Designing a nanobody against a LuxR family transcriptional regulator

The target, a LuxR family transcriptional regulator from Pseudomonadota: MKWLSSTLVAISLALAGPAYSEPIGHSGLIGKWAVDVSRLPIPAEVRPKSVSVTFAEAEGGRLFTRVEVVDPNGAVLYAESVAELNGTPVVVKGNLEADTAAVSMPAPGVLVMQLSRAGVPGSTRIYTVAADRKSMTETAANFGEDGRPVMRTHQFSRVQ

The starting nanobody, numbered sequentially along its chain: QVQLQESGGGLVQAGGSLRLSCAASGNTFIPIWFGWYRQAPGKEREFVAAITLGRDTYYADSVKGRFTISRDNAKNTVYLQMNSLKPEDTAVYYCASDYGDYWGQGTQVTVSS

In silico complex, binder last:
Amino acid sequence: MKWLSSTLVAISLALAGPAYSEPIGHSGLIGKWAVDVSRLPIPAEVRPKSVSVTFAEAEGGRLFTRVEVVDPNGAVLYAESVAELNGTPVVVKGNLEADTAAVSMPAPGVLVMQLSRAGVPGSTRIYTVAADRKSMTETAANFGEDGRPVMRTHQFSRVQ
Amino acid sequence: QVQLQESGGGLVQAGGSLRLSCAASGNTFIPIWFGWYRQAPGKEREFVAAITLGRDTYYADSVKGRFTISRDNAKNTVYLQMNSLKPEDTAVYYCASDYGDYWGQGTQVTVSS
């Protein structure tokens, strides 16, 4: 007699409310956010001078995103995009890791960003703004080469 | 779990050369920063070299002039060319990326006198 393994299907019964449609300006996301680079687990002399993310409202309710890294010698690396909040892929300009991004805002203060490069899936980045609107957590979700899930978090503080 | 894989270690006589490689793999990134660290038995892990996405380089004083770090962004790979090797360069060499978020499992370098 063969035992059949039952796949447990978790049915999400969360009644999704309407898609979040509040203007980006009221989400707490807008502004400039920075990592505390002094806490990076690398020697001080090779730490970046800054790591920041800027979110701004663009025409048509779109989201402008700029990630910026200033290296120890002052060279600027960046990624910029302007995206609708409906998951439509857009080109990422700049010299960081991604060339394509899609974003959605499933809840106030929560931004989901899916990245890719050259048609290859990249990480998922989830930005969660704290209730006081002074801090933001980035959760980066990905897979290692062996297929195991990999998750990292980075803490940002509001600069602007 | 491991997204960095070092290779190129081995046994070499003093005065010799080795080239280490570290490939960043997985679907996710061109690393903004690569670093090499080393750890000899009974010693703390120490910084060796780093390179940014813009190809600025940094070296520990103990290896300046002998080691050269470089990167191939199309392959997401960092290299460490080690020349004029000394017995005190014997260690496990580790690759790191993205400001220390990711580490490889290490490759052994043994320099015989």
């Amino acid at each position: 007699m063969k035992w059949l393994s039952s796949t447990l299907v978790a049915i999400s019964l969360a009644l999704a409310g309407p898609a979040y449609s509040e203007p980006i300006g009221h989400s707490g996301l807008i502004g400039k956010w920075a990592v505390d680079v002094s806490r990076l687990p690398i020697p001080a002399e090779v730490r970046p001078k800054s790591v920041s993310v800027t979110f701004a409202e663009a025409e048509g309710g779109r989201l402008f995103t700029r990630v910026e890294v200033v290296d120890p010698n002052g060279a600027v690396l960046y990624a910029e995009s302007v995206a609708e909040l409906n998951g439509t892929p857009v080109v990422v300009k700049g010299n960081l890791e991604a060339d394509t991004a899609a974003v959605s805002m499933p809840a106030p203060g929560v931004l989901v960003m899916q990245l890719s490069r050259a048609g290859v899936p990249g990480s998922t980045r989830i930005y969660t703004v704290a209730a006081d609107r002074k801090s933001m957590t980035e959760t980066a979700a990905n897979f290692g080469e062996d297929g195991r899930p990999v998750m990292r978090t980075h803490q940002f503080s509001r600069v602007q | 779990q491991v997204q960095l894989q070092e290779s190129g270690g081995g046994l070499v006589q003093a005065g010799g050369s080795l080239r280490l490689s570290c490939a960043a793999s997985g679907n996710t990134f061109i690393p903004i920063w690569f670093g090499w660290y080393r750890q000899a038995p009974g010693k703390e892990r120490e910084f060796v070299a780093a390179i940014t996405l813009g190809r600025d380089t940094y070296y520990a004083d103990s290896v300046k002039g002998r080691f050269t770090i470089s990167r191939d962004n199309a392959k997401n790979t960092v290299y460490l060319q080690m020349n004029s090797l000394k017995p005190e360069d014997t260690a496990v060499y580790y690759c790191a990326s993205d400001y220390g978020d990711y580490w490889g499992q290490g490759t052994q370098v043994t320099v015989s006198s």

All structures and binding outcomes here are predictions from modelled complexes, not measurements.

Trial 1. Q: The starting design is our template, or best design so far. It has no reliable pose, so its CDR2 residue Y58 has no known partner. If we introduced Y58D, should we expect the binder to improve? A: No, expect a decline. A small acid replaces a broad aromatic ring, but the pose stays uncertain, so contacts cannot explain the loss.

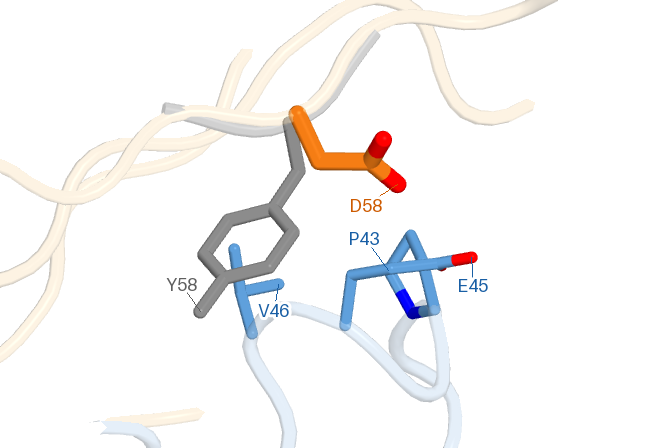
Y58D near target P43, E45 and V46, with the old binder laid onto the new pose, the old side chain gray, the new one orange and target residues blue. Only one of the repeated predictions is pictured each time, with dashes for its possible hydrogen bonds; the discussion ignores those that don't recur across predictions.

Trial 2. Q: Binder Y99, in CDR3, also has no established contacts. Assuming Y99A were built, would it beat the template at binding the target? A: Probably not; it is predicted to fall short. Alanine gives up nearly all of tyrosine's packing surface, though neither version docks clearly enough to show whether that is the cause.

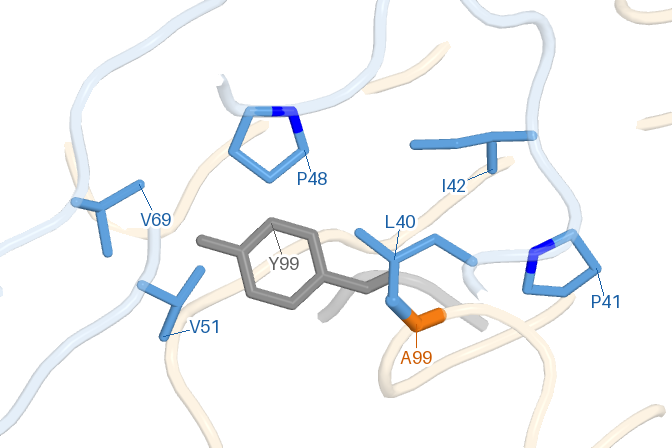
Y99A with target L40, P41, I42, P48, V51 and V69.

Trial 3. Q: Does Y99I, a branched hydrophobic replacement for the same tyrosine, raise predicted binding? A: It doesn't; it lowers it. The pose is still unresolved. With both alanine and isoleucine falling short, a merely nonpolar side chain may not be enough here.

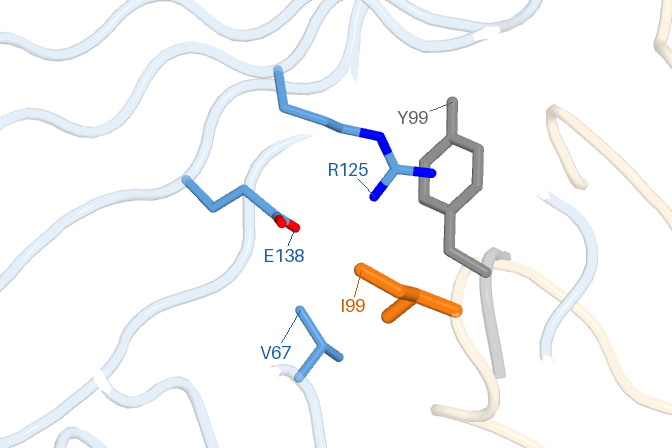
Y99I near target V67, R125 and E138, with the old binder laid onto the new pose.

Trial 4. Q: Binder G26 and T28 in CDR1 and G100 in CDR3 have no defined partners. What is the expected outcome of G26Y/T28I/G100V? A: Binding is likely impaired relative to the template. The added hydrophobic bulk yields no dependable pose, and no single replacement can be blamed.

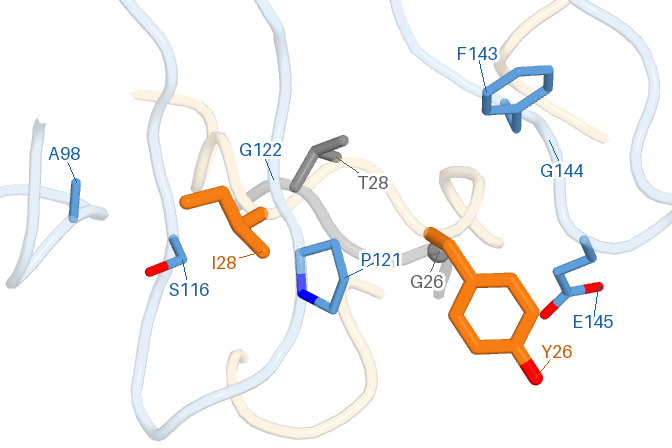
G26Y and T28I with target A98, S116, P121, G122 and F143 to E145.

Trial 5. Q: Binder A50, in CDR2, cannot be placed against the target either. Could A50E give a tighter hold? A: No, the predicted hold is looser. A long, charged side chain may be hard to fit where alanine was, but there is no trustworthy pose to confirm this.

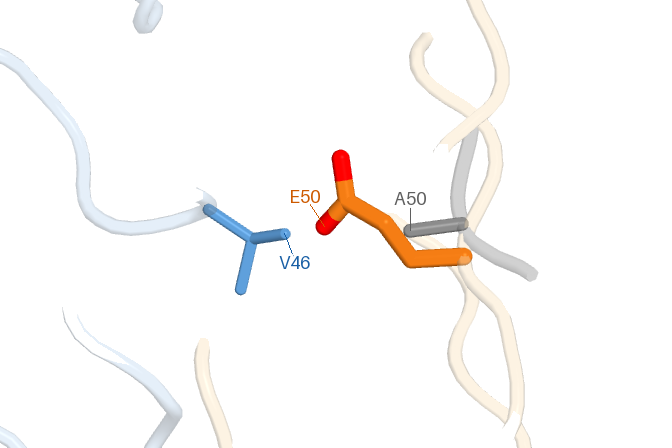
A50E with target V46.

Trial 6. Q: Binder Y102, at the end of CDR3, has no assignable contacts. If we introduced Y102G, should we expect an improvement? A: No, expect a decline. Glycine removes the ring and frees the backbone. Either might matter, but the docking remains too uncertain to say.

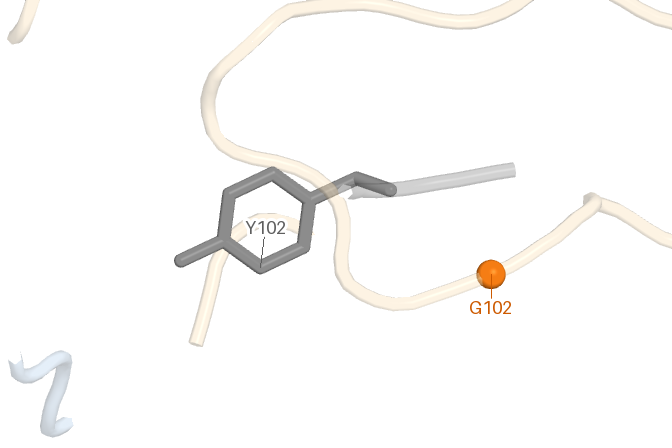
Y102G, with the old binder laid onto the new pose and no target residue close enough to draw.

Trial 7. Q: Binder I30, in CDR1, likewise has no established partner. Assuming I30S were built, would it beat the template? A: Most likely, yes. The model now finds a credible pose, in which S30 grazes target E97. A small polar side chain plausibly suits this acidic neighbor better than a bulky hydrophobic one, although so light a contact may not be the whole explanation. I30S joins the template.

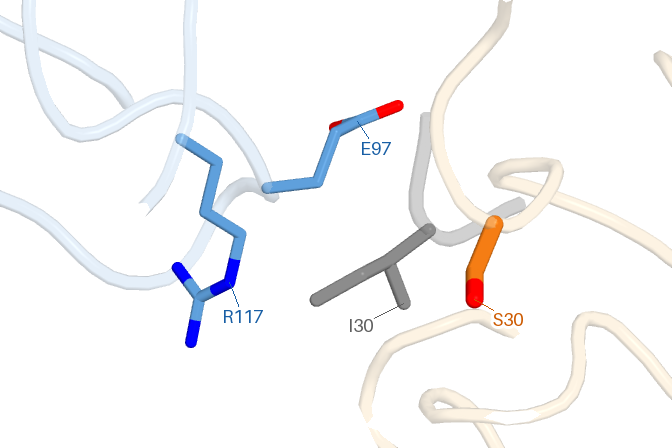
I30S with target E97 and R117.

Trial 8. Q: In the new template, binder Y58 rests against target V46 and P72. Does Y58F raise predicted binding? A: It does. F58 keeps those contacts and adds target N73, while binder W33 gains a hydrogen bond to the backbone of target V46. Dropping the hydroxyl may let the ring settle more closely against the nonpolar valine and proline. Y58F is carried forward.

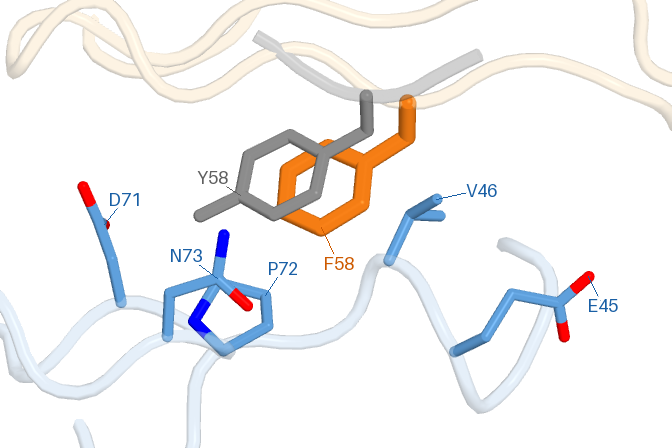
Y58F with target E45, V46, D71, P72 and N73.

Trial 9. Q: Binder F58 now lies against target V46, P72 and N73. What is the expected outcome of F58M? A: Binding is likely to be greatly impaired. M58 retains only P72, and the hydrogen bond from binder W33 to target V46 disappears. Binder I32 picks up target L96, but this does not compensate. A flat, rigid ring seems to span this patch better than a flexible chain, which also fits the earlier decline with aspartate. F58 stays.

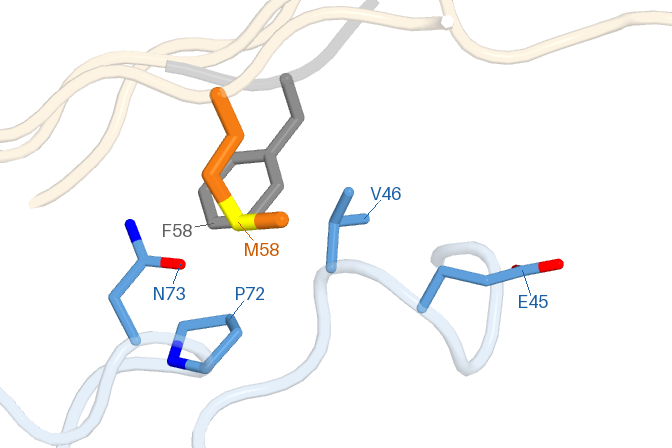
F58M with target E45, V46, P72 and N73.

Trial 10. Q: Binder L53, in CDR2, sits against target L96 and E97. Could L53D give a tighter hold? A: No, a much looser hold is predicted, and the pose becomes unreliable. Aspartate offers little to the target's leucine and would bring a negative charge near its glutamate, a likely mismatch with both. L53 stays.

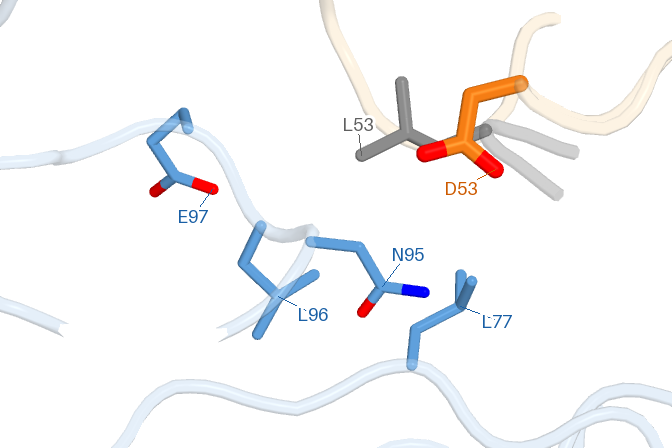
L53D with target L77, N95, L96 and E97.

Trial 11. Q: Binder G100 only brushes target P41 and I42. If we introduced G100V on its own, should we expect an improvement? A: No, expect a steep decline. V100 makes fuller contact with P41 and I42, yet binder W33 loses its hydrogen bond to the backbone of target V46. The extra bulk may push the surfaces out of register, or CDR3 may need glycine's backbone freedom. G100 stays.

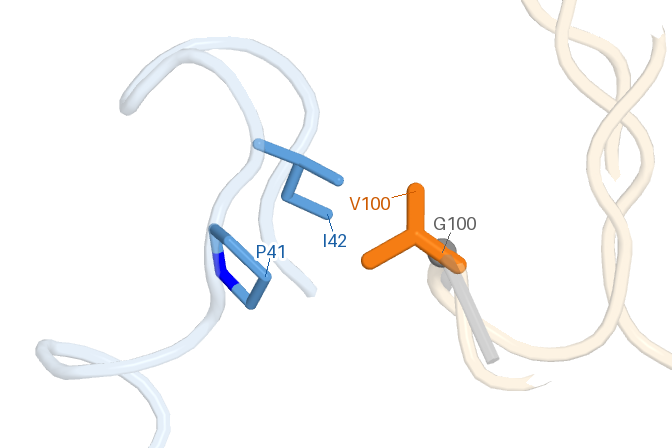
G100V with target P41 and I42.

Trial 12. Q: Binder R55, in CDR2, has no lasting contact with the target. Assuming R55E were built, would it beat the template? A: Probably not; they are predicted to be about even. E55 finds no regular partner either, which would explain why reversing the charge matters so little. The template is unchanged.

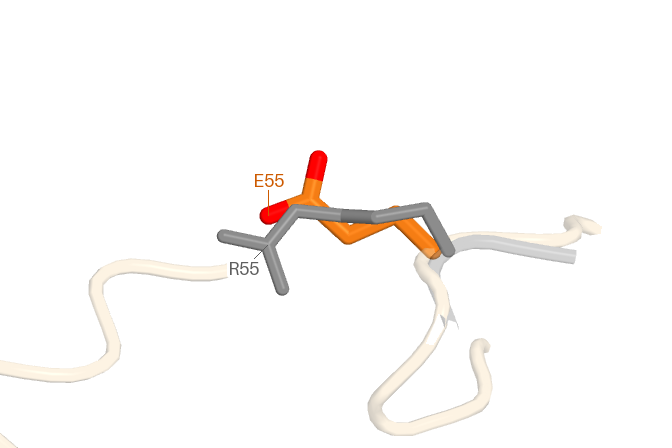
R55E, with no target residue close enough to draw.

Trial 13. Q: Binder N27 skims target S123, N142 and F143, binder L53 meets target L96 and E97, and binder G100 lightly touches target P41 and I42. Does N27S/L53R/G100Y raise predicted binding? A: It doesn't; it lowers it sharply, and no convincing pose remains. Positions 53 and 100 have each proved sensitive to other replacements and are plausible sources of trouble, but the effects cannot be separated. None of these replacements is kept.

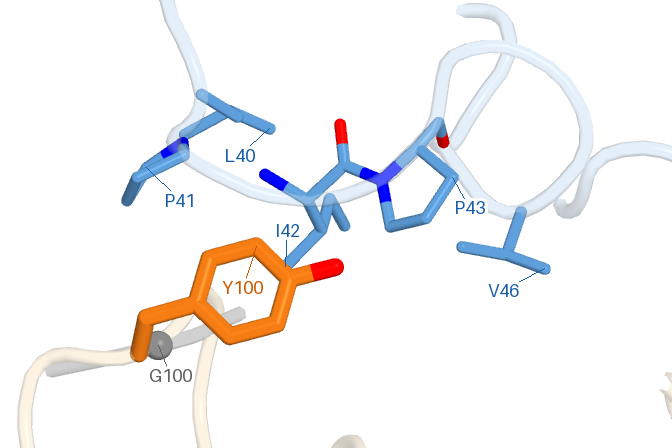
G100Y near target L40 to P43 and V46, with the variant laid onto the earlier design's pose.

Trial 14. Q: Binder T28, in CDR1, does not consistently touch the target. What is the expected outcome of T28P? A: Binding is likely improved relative to the template. P28 nestles against target R117, V120, P121 and G122, and binder L53 gains contact with target L77. Proline's ring offers a compact nonpolar surface to this largely nonpolar stretch, and it may also hold CDR1 in a suitable shape. T28P enters the template.

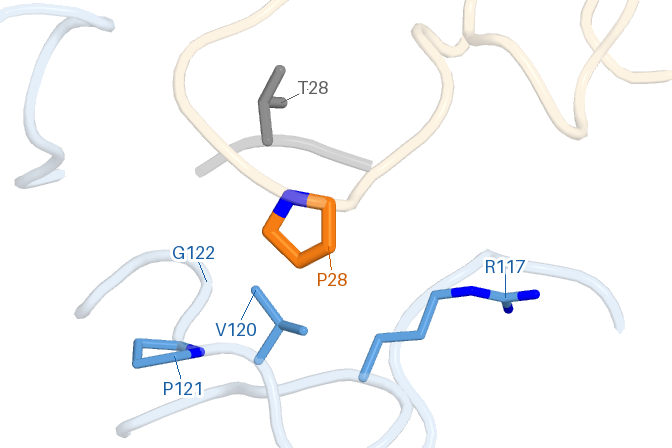
T28P near target R117, V120, P121 and G122, with the old binder laid onto the new pose.

Trial 15. Q: Binder G54 in CDR2 just reaches target D71 and L77, while binder R55 and the CDR3 residue D98 have no persistent target partners. Could G54A/R55G/D98E give a tighter hold? A: Yes, a tighter hold is predicted. A54 lightly touches D71, L77 and now target A75, while G55 and E98 still make no regular contact. So small a change in contacts does not clearly explain the gain. The loops may adopt better shapes, but no replacement can be credited alone. All three are carried forward.

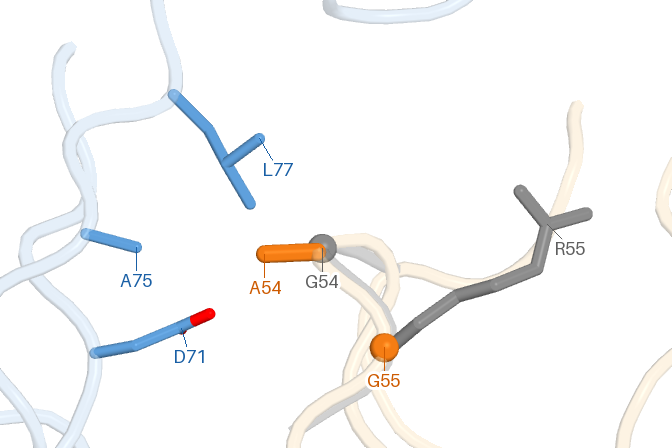
G54A and R55G with target D71, A75 and L77.

Trial 16. Q: Binder L53 now leans on target L77. If we introduced L53M, should we expect an improvement? A: No, expect a large decline. M53 keeps L77 and also reaches target E97, so the contacts do not account for the loss. Since the aspartate and arginine variants also fared badly, leucine's branched shape may matter as well as its nonpolar character. L53 stays.

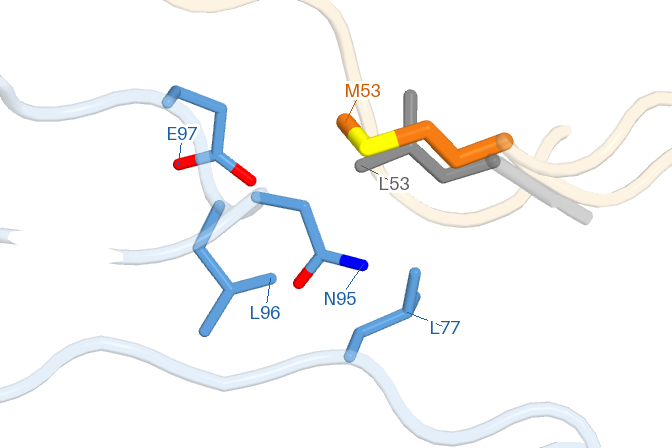
L53M with target L77, N95, L96 and E97.

Trial 17. Q: Binder Y99 is seated against target L40, I42 and P48. Assuming Y99R were built, would it beat the template? A: Probably not; it is predicted to fall far short, and the model can no longer place the binder reliably. Arginine would bring a charge into a hydrophobic patch. Together with the alanine and isoleucine results, this suggests that the site favors a large aromatic ring. Y99 stays.

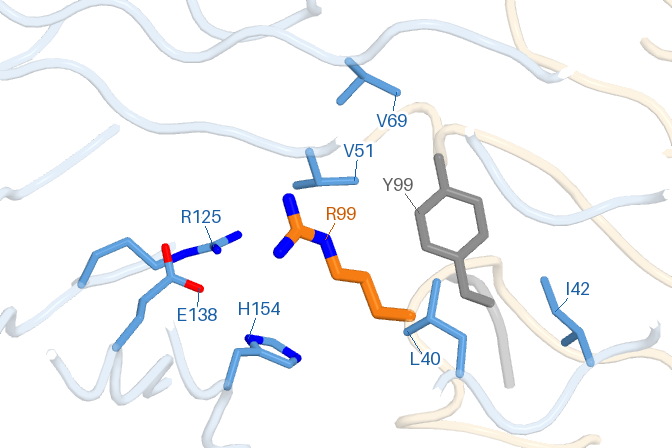
Y99R near target L40, I42, V51, V69, R125, E138 and H154, with the variant laid onto the earlier design's pose.

The best design overall is the template from trial 15, carrying T28P/I30S/G54A/R55G/Y58F/D98E. It is predicted to bind far better than the starting design, and its modelled interface is well defined.

Its sequence: QVQLQESGGGLVQAGGSLRLSCAASGNPFSPIWFGWYRQAPGKEREFVAAITLAGDTFYADSVKGRFTISRDNAKNTVYLQMNSLKPEDTAVYYCASEYGDYWGQGTQVTVSS

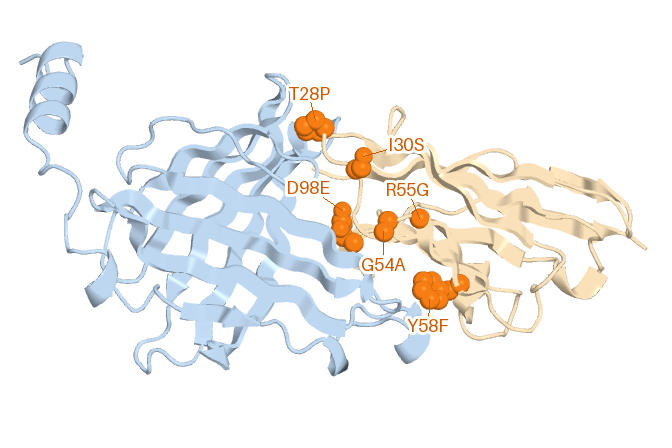
The whole final complex, with the target pale blue, the binder pale orange and side chains that differ from the start as orange spheres.

What does this target want from a binder? The predictions favor aromatic side chains around its hydrophobic stretch from L40 to P48. Binder Y99 covers target L40, I42 and P48, and binder F58 bridges target V46 and P72. Binder W33 lies against target I42 and V46 and hydrogen bonds to the V46 backbone, while binder F47 and the small A50 also meet V46.

In CDR1, the predictions favor proline at 28, against target R117 and V120 to G122, and a small polar serine at 30, beside target E97. Between them, binder F29 contacts target E97, A98, L115 to R117 and G122, though it was never varied. In CDR2, they favor leucine at 53, against target L77. A54, G55 and the CDR3 residue E98 are supported only as a set.

Hydrogen bonds complete the modelled interface: binder Q3 and S25 with target E145, binder T52 with target D71, and binder D101 with target R152 and H154. Binder Y102 also rests on R152. Binder D56 sits close to the like-charged target D71, a possible liability that remains untested.

The predictions argue against charges at binder positions 50, 53, 58 and 99, against removing the rings at 58, 99 and 102, and against enlarging G100. They also disfavor methionine as a stand-in for L53 or F58. Extra contact alone is a poor guide, since both G100V and L53M add some and are still predicted to bind much more weakly.